Side-chain recognition between a minibinder and an SMI1/KNR4 family protein

The target, an SMI1/KNR4 family protein from Gottfriedia: MNLSNLNIDIINKGASKKEVCIVEQELDCTLPVVYINLLQHANGFLTDEGVLIYGTQELVERNLTYEVSKYATGYVAIGDDSGGTVFLMLQGKESSQLISIDVGDMNPANGIVLSPDLFEWITEGCPLPE

The starting 74-residue minibinder: RRSAWLLLKERLGFDVAAIYKKMRDKGLTKEDVEAIINSDEVRSLFASEREYEKFREKYLKMVDGFAKRIAEEQ

Backbone model:
Amino acid sequence: MNLSNLNIDIINKGASKKEVCIVEQELDCTLPVVYINLLQHANGFLTDEGVLIYGTQELVERNLTYEVSKYATGYVAIGDDSGGTVFLMLQGKESSQLISIDVGDMNPANGIVLSPDLFEWITEGCPLPE
Amino acid sequence: RRSAWLLLKERLGFDVAAIYKKMRDKGLTKEDVEAIINSDEVRSLFASEREYEKFREKYLKMVDGFAKRIAEEQ
């Protein structure tokens, strides 16, 4: 996992397999393998630009707070821009596409594709539109 | 370069998730949030009026969305 293009403010050590299993159970969600691999490398991070990728300690709380299962059924939020944009992925092991949505709307039908692949997006430095 | 959204959180305790929770718990109104966003303290976080106006528009649209969602659930 290459994080060298990120302006990291805060980064956590990798999550254990047990920590990932617990959050999948608490959310009743199958997380994408690409996101699990990221969590095991770095258990959440924050960039100076405000990109926050949730670690296992934030994932459950943020998804519950934003009511993702209710308003974006079948998705999981894996981060936000510290503002009004939330990053969603479809649940499921093979899911890789990253979309962004307006948290005030929380409707994936109105979302835009940030990247076809979370890993690629991270490697590119988590670019945001505009 | 540090995001204005991060500066809001760090300097004013103004986290998006916390704002949504406080509005749901009726501890903040949409008008309360608008007053904070329009304040000189928030304006001072931005290098230009143009950057502030872009942020303000996005933030207030988000808050309006929160208020509508909360009202629909009542």

The site on the target combined an acidic region around Asp9, Asp48 and Glu49, a glycine-rich loop from Asp81 to Gly84, a largely helical stretch from Glu61 to Tyr71, and a loop bearing Val103 and Gly104. The binder met it with its N-terminal loop and helices 1, 2 and 5.

All structures were predicted, and all binding outcomes were computed from them rather than measured. Each mutant was compared with the template, the best design up to that point.

1. Ser3Val changed an N-terminal loop residue that lay against target Glu49 and formed a backbone-to-backbone hydrogen bond with target Asp48. Predicted affinity stood below that of the template. Valine only grazed Asp48, suggesting that its branched side chain hindered the close approach of the backbones.

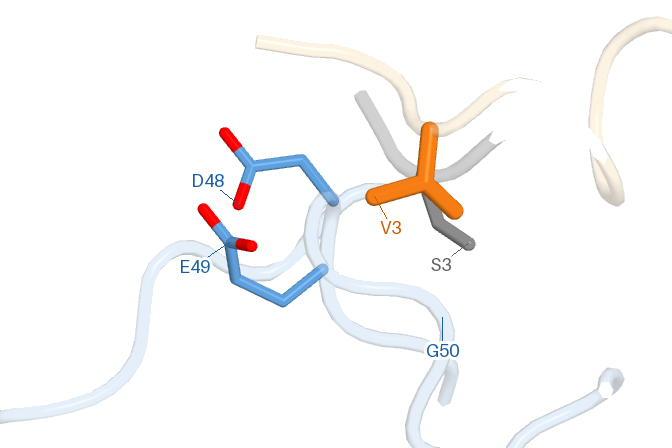
Ser3Val beside target Asp48, Glu49 and Gly50, with the old side chain gray, the new one orange and target residues blue. Only one of the repeated predictions is pictured each time, with dashes for its possible hydrogen bonds; the text goes by what most predictions agree on, which may be fewer bonds.

2. Leu6Ala shortened a helix 1 side chain nestled among target Leu46, Asp48, Gly50 and Ser82. The modelled interaction was severely undermined. Alanine made no lasting contact, and binder Arg2 lost its salt bridge to target Asp48. A methyl group was probably too small to fill the space.

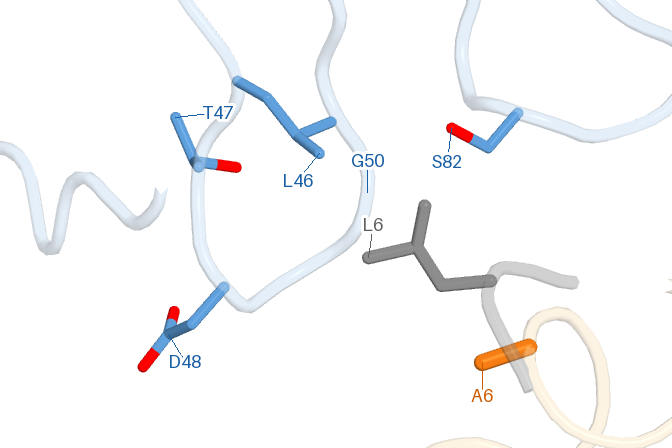
Leu6Ala with target Leu46, Asp48, Gly50 and Ser82.

3. Trp5Tyr exchanged the helix 1 ring that rested on target Ser82 and Gly83. With tyrosine in place, expected affinity was higher, and this mutant became the template. Tyrosine kept the same partners, while binder Val16 left target Tyr66. The smaller ring may have suited the loop better, though the contacts did not explain the gain.

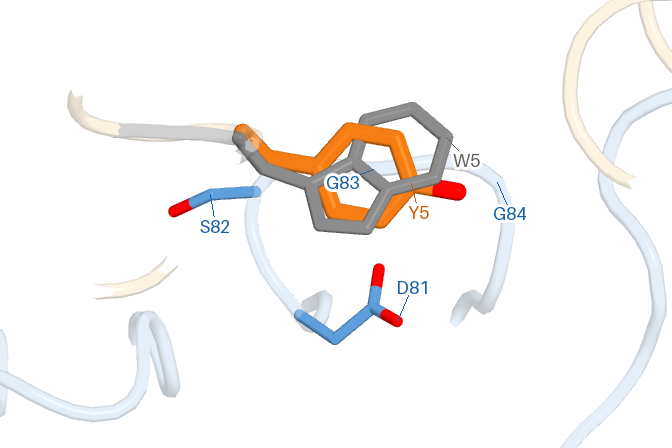
Trp5Tyr beside the target loop from Asp81 to Gly84.

4. Asp15Tyr removed a charge, in the loop before helix 2, that paired with target Arg62. Computed affinity stood far below the template's. Tyrosine hardly reached Arg62. Binder Lys58 gained a salt bridge to target Asp81, but binder Arg2 and Ser3 lost their bonds to target Asp48. That wider disturbance may have mattered as much as the missing charge.

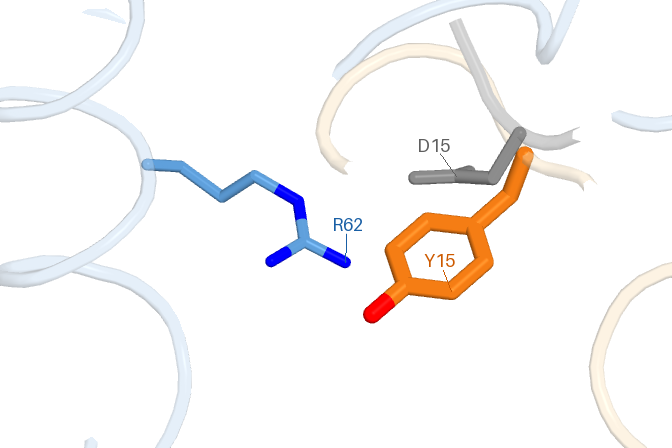
Asp15Tyr with target Arg62.

5. Ala17Ile enlarged a residue near the start of helix 2 that touched target Arg62 and Tyr66, its backbone hydrogen-bonding to the latter. The edit weakened the predicted interaction. Isoleucine met Arg62 and Thr65 instead, the binder shifted, and its Arg2 lost its salt bridges. The branched side chain was probably too bulky for the original seating.

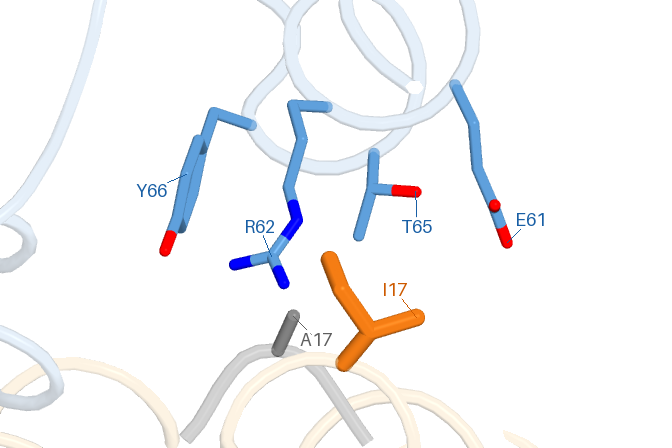
Ala17Ile with target Arg62, Thr65 and Tyr66.

6. Ala17Pro/Ser44Glu replaced the same alanine beside target Arg62 and Tyr66, along with a helix 4 serine that had no regular target partner. Once both were present, modelled affinity was higher, and both edits entered the template. Proline retained Arg62 and Tyr66 without the backbone hydrogen bond, Glu44 stayed clear of the target, and the salt bridge from binder Asp15 disappeared. Proline often suits the first turn of a helix, but neither edit could be credited alone.

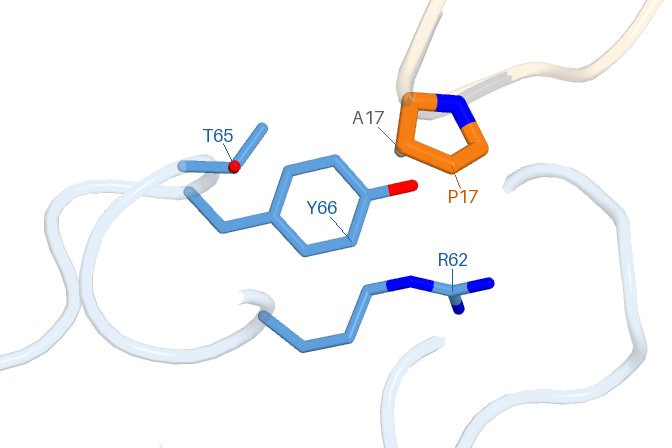
Ala17Pro with target Arg62, Thr65 and Tyr66.

7. Tyr5Phe deleted the hydroxyl from the ring lying on target Ser82 and Gly83. Predicted affinity fell below that of the template. Phenylalanine kept those contacts, while binder Lys9 came near the like-charged target Arg62. The hydroxyl apparently helped, although no hydrogen bond accounted for its effect.

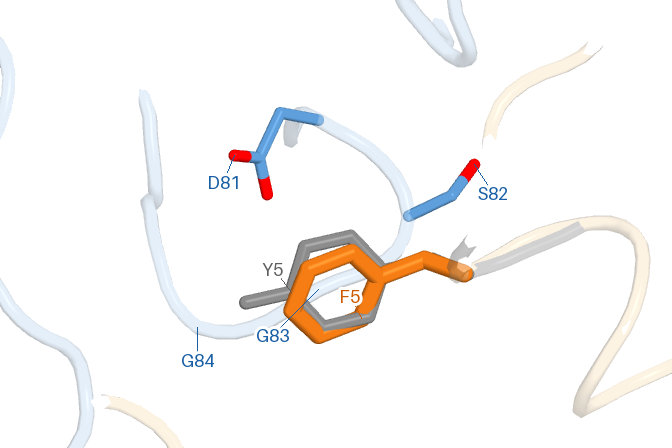
Tyr5Phe beside target Asp81, Ser82, Gly83 and Gly84.

8. Arg2Gln neutralized the N-terminal loop residue that formed salt bridges with target Asp9 and Asp48. The computed interaction was greatly weakened as a result. Glutamine merely brushed Asp48, and binder Ser3 left target Glu49. This acidic region seemed to need a long, positively charged partner.

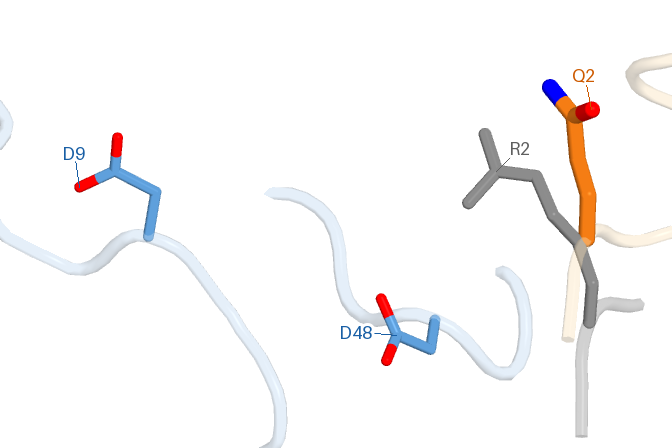
Arg2Gln with target Asp9 and Asp48.

9. Ser3Arg introduced a positive charge where serine adjoined target Glu49 and bonded through its backbone to target Asp48. With this edit, expected affinity was lower. Arg3 paired with target Asp9, but the backbone bond vanished and binder Arg2 lost its own salt bridges. The new arginine appeared to displace its neighbor instead of adding to it.

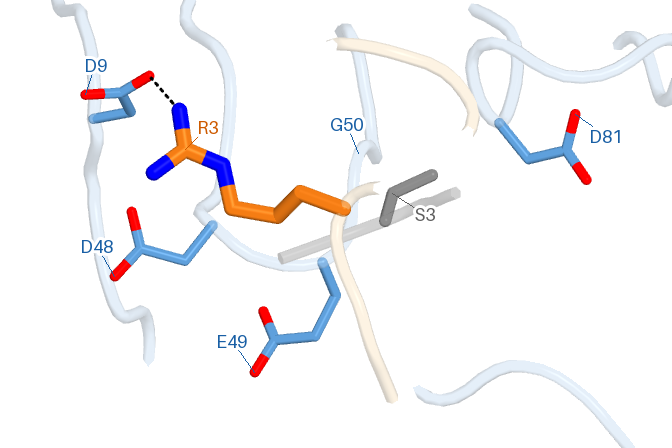
Ser3Arg with target Asp9, Asp48 and Glu49.

10. Ser3Val/Glu73Leu again replaced the serine bonded to target Asp48, together with a helix 5 glutamate. That glutamate had a salt bridge to target Lys70 and a hydrogen bond to target Tyr71, though it lay near the like-charged Glu67. Modelled affinity stood far below the template's. Val3 had no persistent contact, and Leu73 only skimmed Lys70 and Tyr71. Ser3Val alone had cost less on an earlier template, so losing the glutamate's polar bonds may have added to the damage.

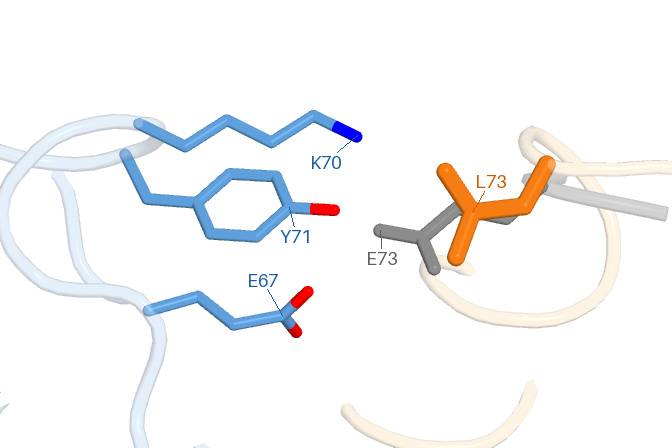
Glu73Leu with target Glu67, Lys70 and Tyr71.

11. Leu6Phe put a ring where leucine fitted among target Leu46, Gly50 and Ser82. The predicted interaction was badly undermined. Phenylalanine kept Leu46 and Gly50 but lost Ser82, and binder Ser3 came away from target Asp48 and Glu49. Since alanine had also fared poorly, the space seemed to select for shape as well as hydrophobicity.

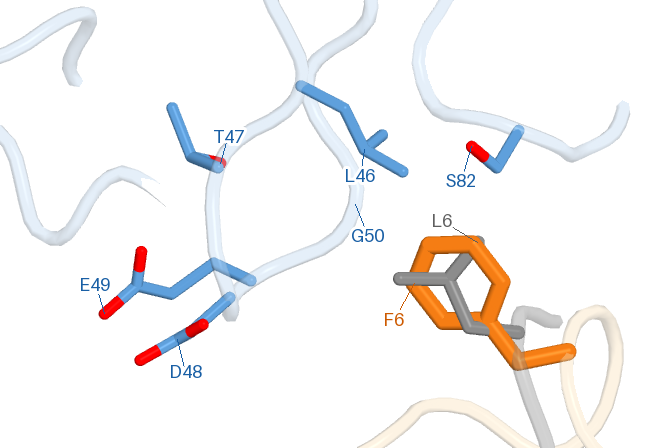
Leu6Phe with target Leu46, Asp48, Gly50 and Ser82.

12. Tyr5Gln/Phe66Gln replaced the helix 1 ring on target Ser82 and Gly83 and a helix 5 ring on target Val103 and Gly104. With both glutamines present, computed affinity was lower. Gln5 kept only Ser82, Gln66 scarcely met target Glu67, and binder Tyr20 moved toward target Tyr66 and Val103. Flexible amides probably covered these glycine-bearing loops less well than flat rings, but their separate effects were unresolved.

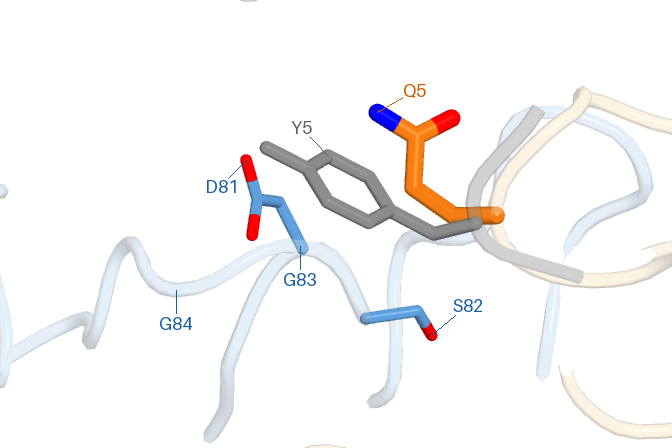
Tyr5Gln beside the target loop from Asp81 to Gly84.

13. Leu6Arg placed a charge in the space bounded by target Leu46, Gly50 and Ser82. Expected affinity stood well below that of the template. Arginine retained Leu46 and Gly50 and formed a salt bridge with target Asp9, but lost Ser82. The ion pair apparently could not make up for leucine's compact, nonpolar fit.

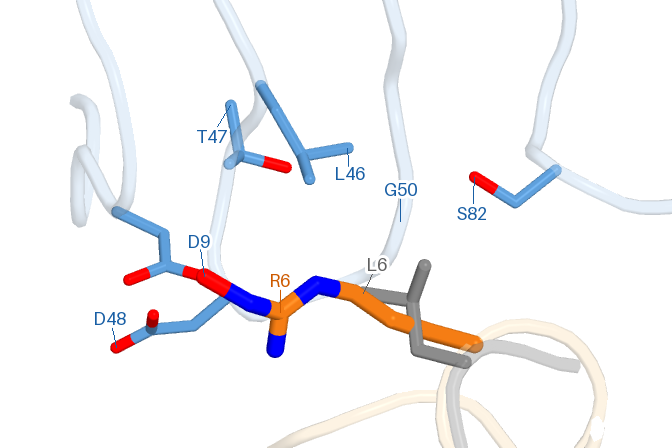
Leu6Arg with target Asp9, Leu46, Gly50 and Ser82.

14. Ser3Tyr set a large ring at the position that lay against target Glu49 and bonded to the backbone of target Asp48. The edit sharply weakened the modelled interaction. Tyrosine made only glancing contact with Asp48, binder Arg2 lost its salt bridge there, and binder Leu6 left target Ser82. Every larger residue tried at position 3 had lost the backbone bond, suggesting a need for a small side chain.

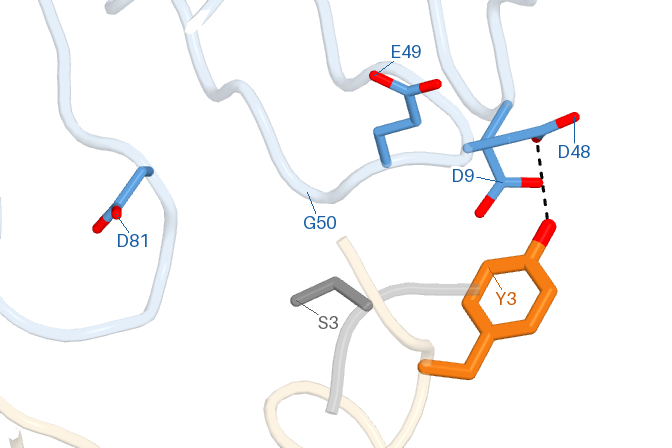
Ser3Tyr with target Asp9, Asp48 and Glu49.

15. Tyr20Asp replaced a helix 2 ring that leaned on target Thr65 and hydrogen-bonded to target Glu67. Once aspartate was in the sequence, predicted affinity was much lower. It made little contact with target Thr65 and Tyr66, and binder Arg69 lost its bond to the backbone of target Gly104. Aspartate lacked tyrosine's reach, and its charge was probably ill suited to the neighborhood of Glu67.

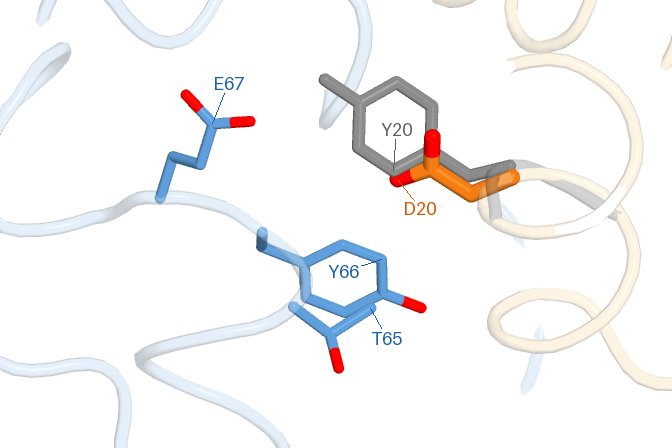
Tyr20Asp with target Thr65, Tyr66 and Glu67.

16. Leu45Val shortened a helix 4 residue with no regular target contact. Computed affinity stood above that of the template, and the edit was carried forward. Valine also stayed away from the target, but binder Tyr5 gained target Asp81, while binder Tyr59 settled on target Gly83 and hydrogen-bonded to the Gly84 backbone. Altered packing within the binder may have presented these rings more favorably.

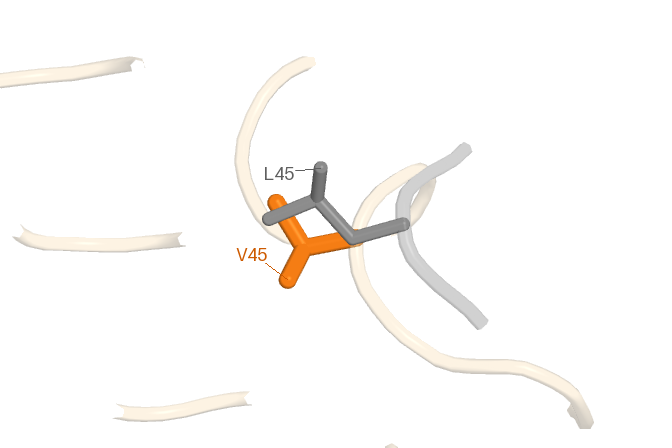
Leu45Val, with no target residue close enough to be drawn.

17. Arg69Glu reversed the charge of a helix 5 residue that lay along target Tyr71 and hydrogen-bonded to the backbone of target Val103 and Gly104. The predicted interaction was severely undermined. The mutant could not be placed reliably on the target, so its contacts were unknown. Glutamate cannot donate hydrogen bonds to backbone carbonyls as arginine does, and nearby acidic residues may have repelled it.

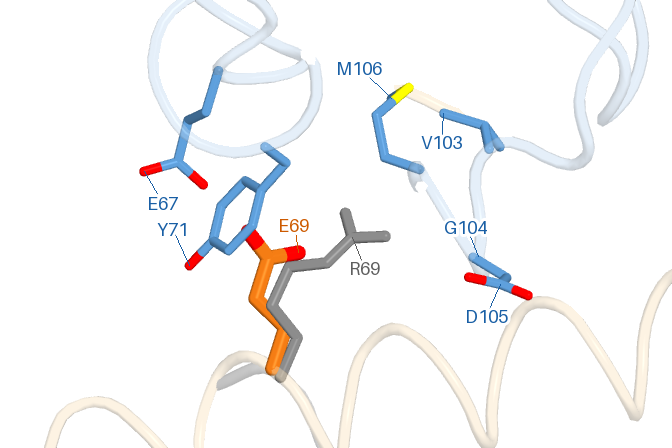
Arg69Glu superimposed on the template's pose, with target Glu67, Tyr71, Val103 and Gly104.

The best design was mutant 16, carrying Trp5Tyr/Ala17Pro/Ser44Glu/Leu45Val. Its interface was modelled with confidence, and its predicted binding far exceeded that of the starting design.

Its sequence: RRSAYLLLKERLGFDVPAIYKKMRDKGLTKEDVEAIINSDEVREVFASEREYEKFREKYLKMVDGFAKRIAEEQ

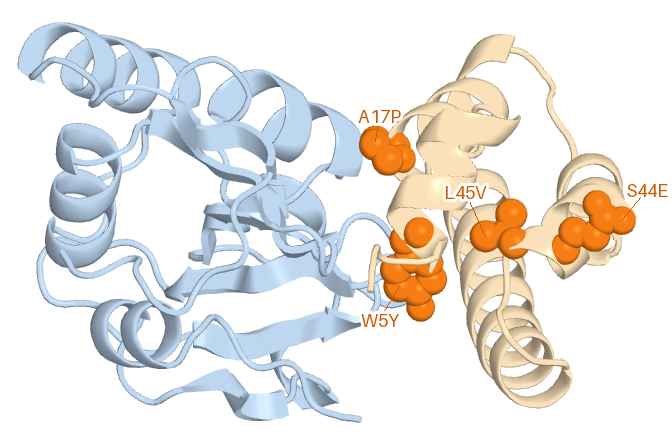
The final complex, with the target pale blue, the binder pale orange and side chains that differ from the start as orange spheres.

At the target's acidic region, the predictions favored a precise N-terminal arrangement: arginine at binder position 2 for Asp9 and Asp48, a small serine at 3 to let the backbones meet, and leucine at 6 against Leu46, Gly50 and Ser82. On the target's Asp81 to Gly84 loop they favored tyrosine at 5, joined in the best design by binder Lys58 and Tyr59, with valine at 45 apparently helping from a distance.

Along the target's helical stretch, the predictions favored a compact residue at binder position 17 and tyrosine at 20, and were consistent with keeping aspartate at 15. Around target Lys70, Tyr71, Val103 and Gly104 they favored arginine at 69 and, on the weaker evidence of paired edits, phenylalanine at 66 and glutamate at 73. They disfavored neutralizing position 2, bulk at 3, 15 or 17, a smaller, aromatic or charged residue at 6, and acids at 20 or 69. A new salt bridge was not worth a disturbed fit at the binder's N-terminus.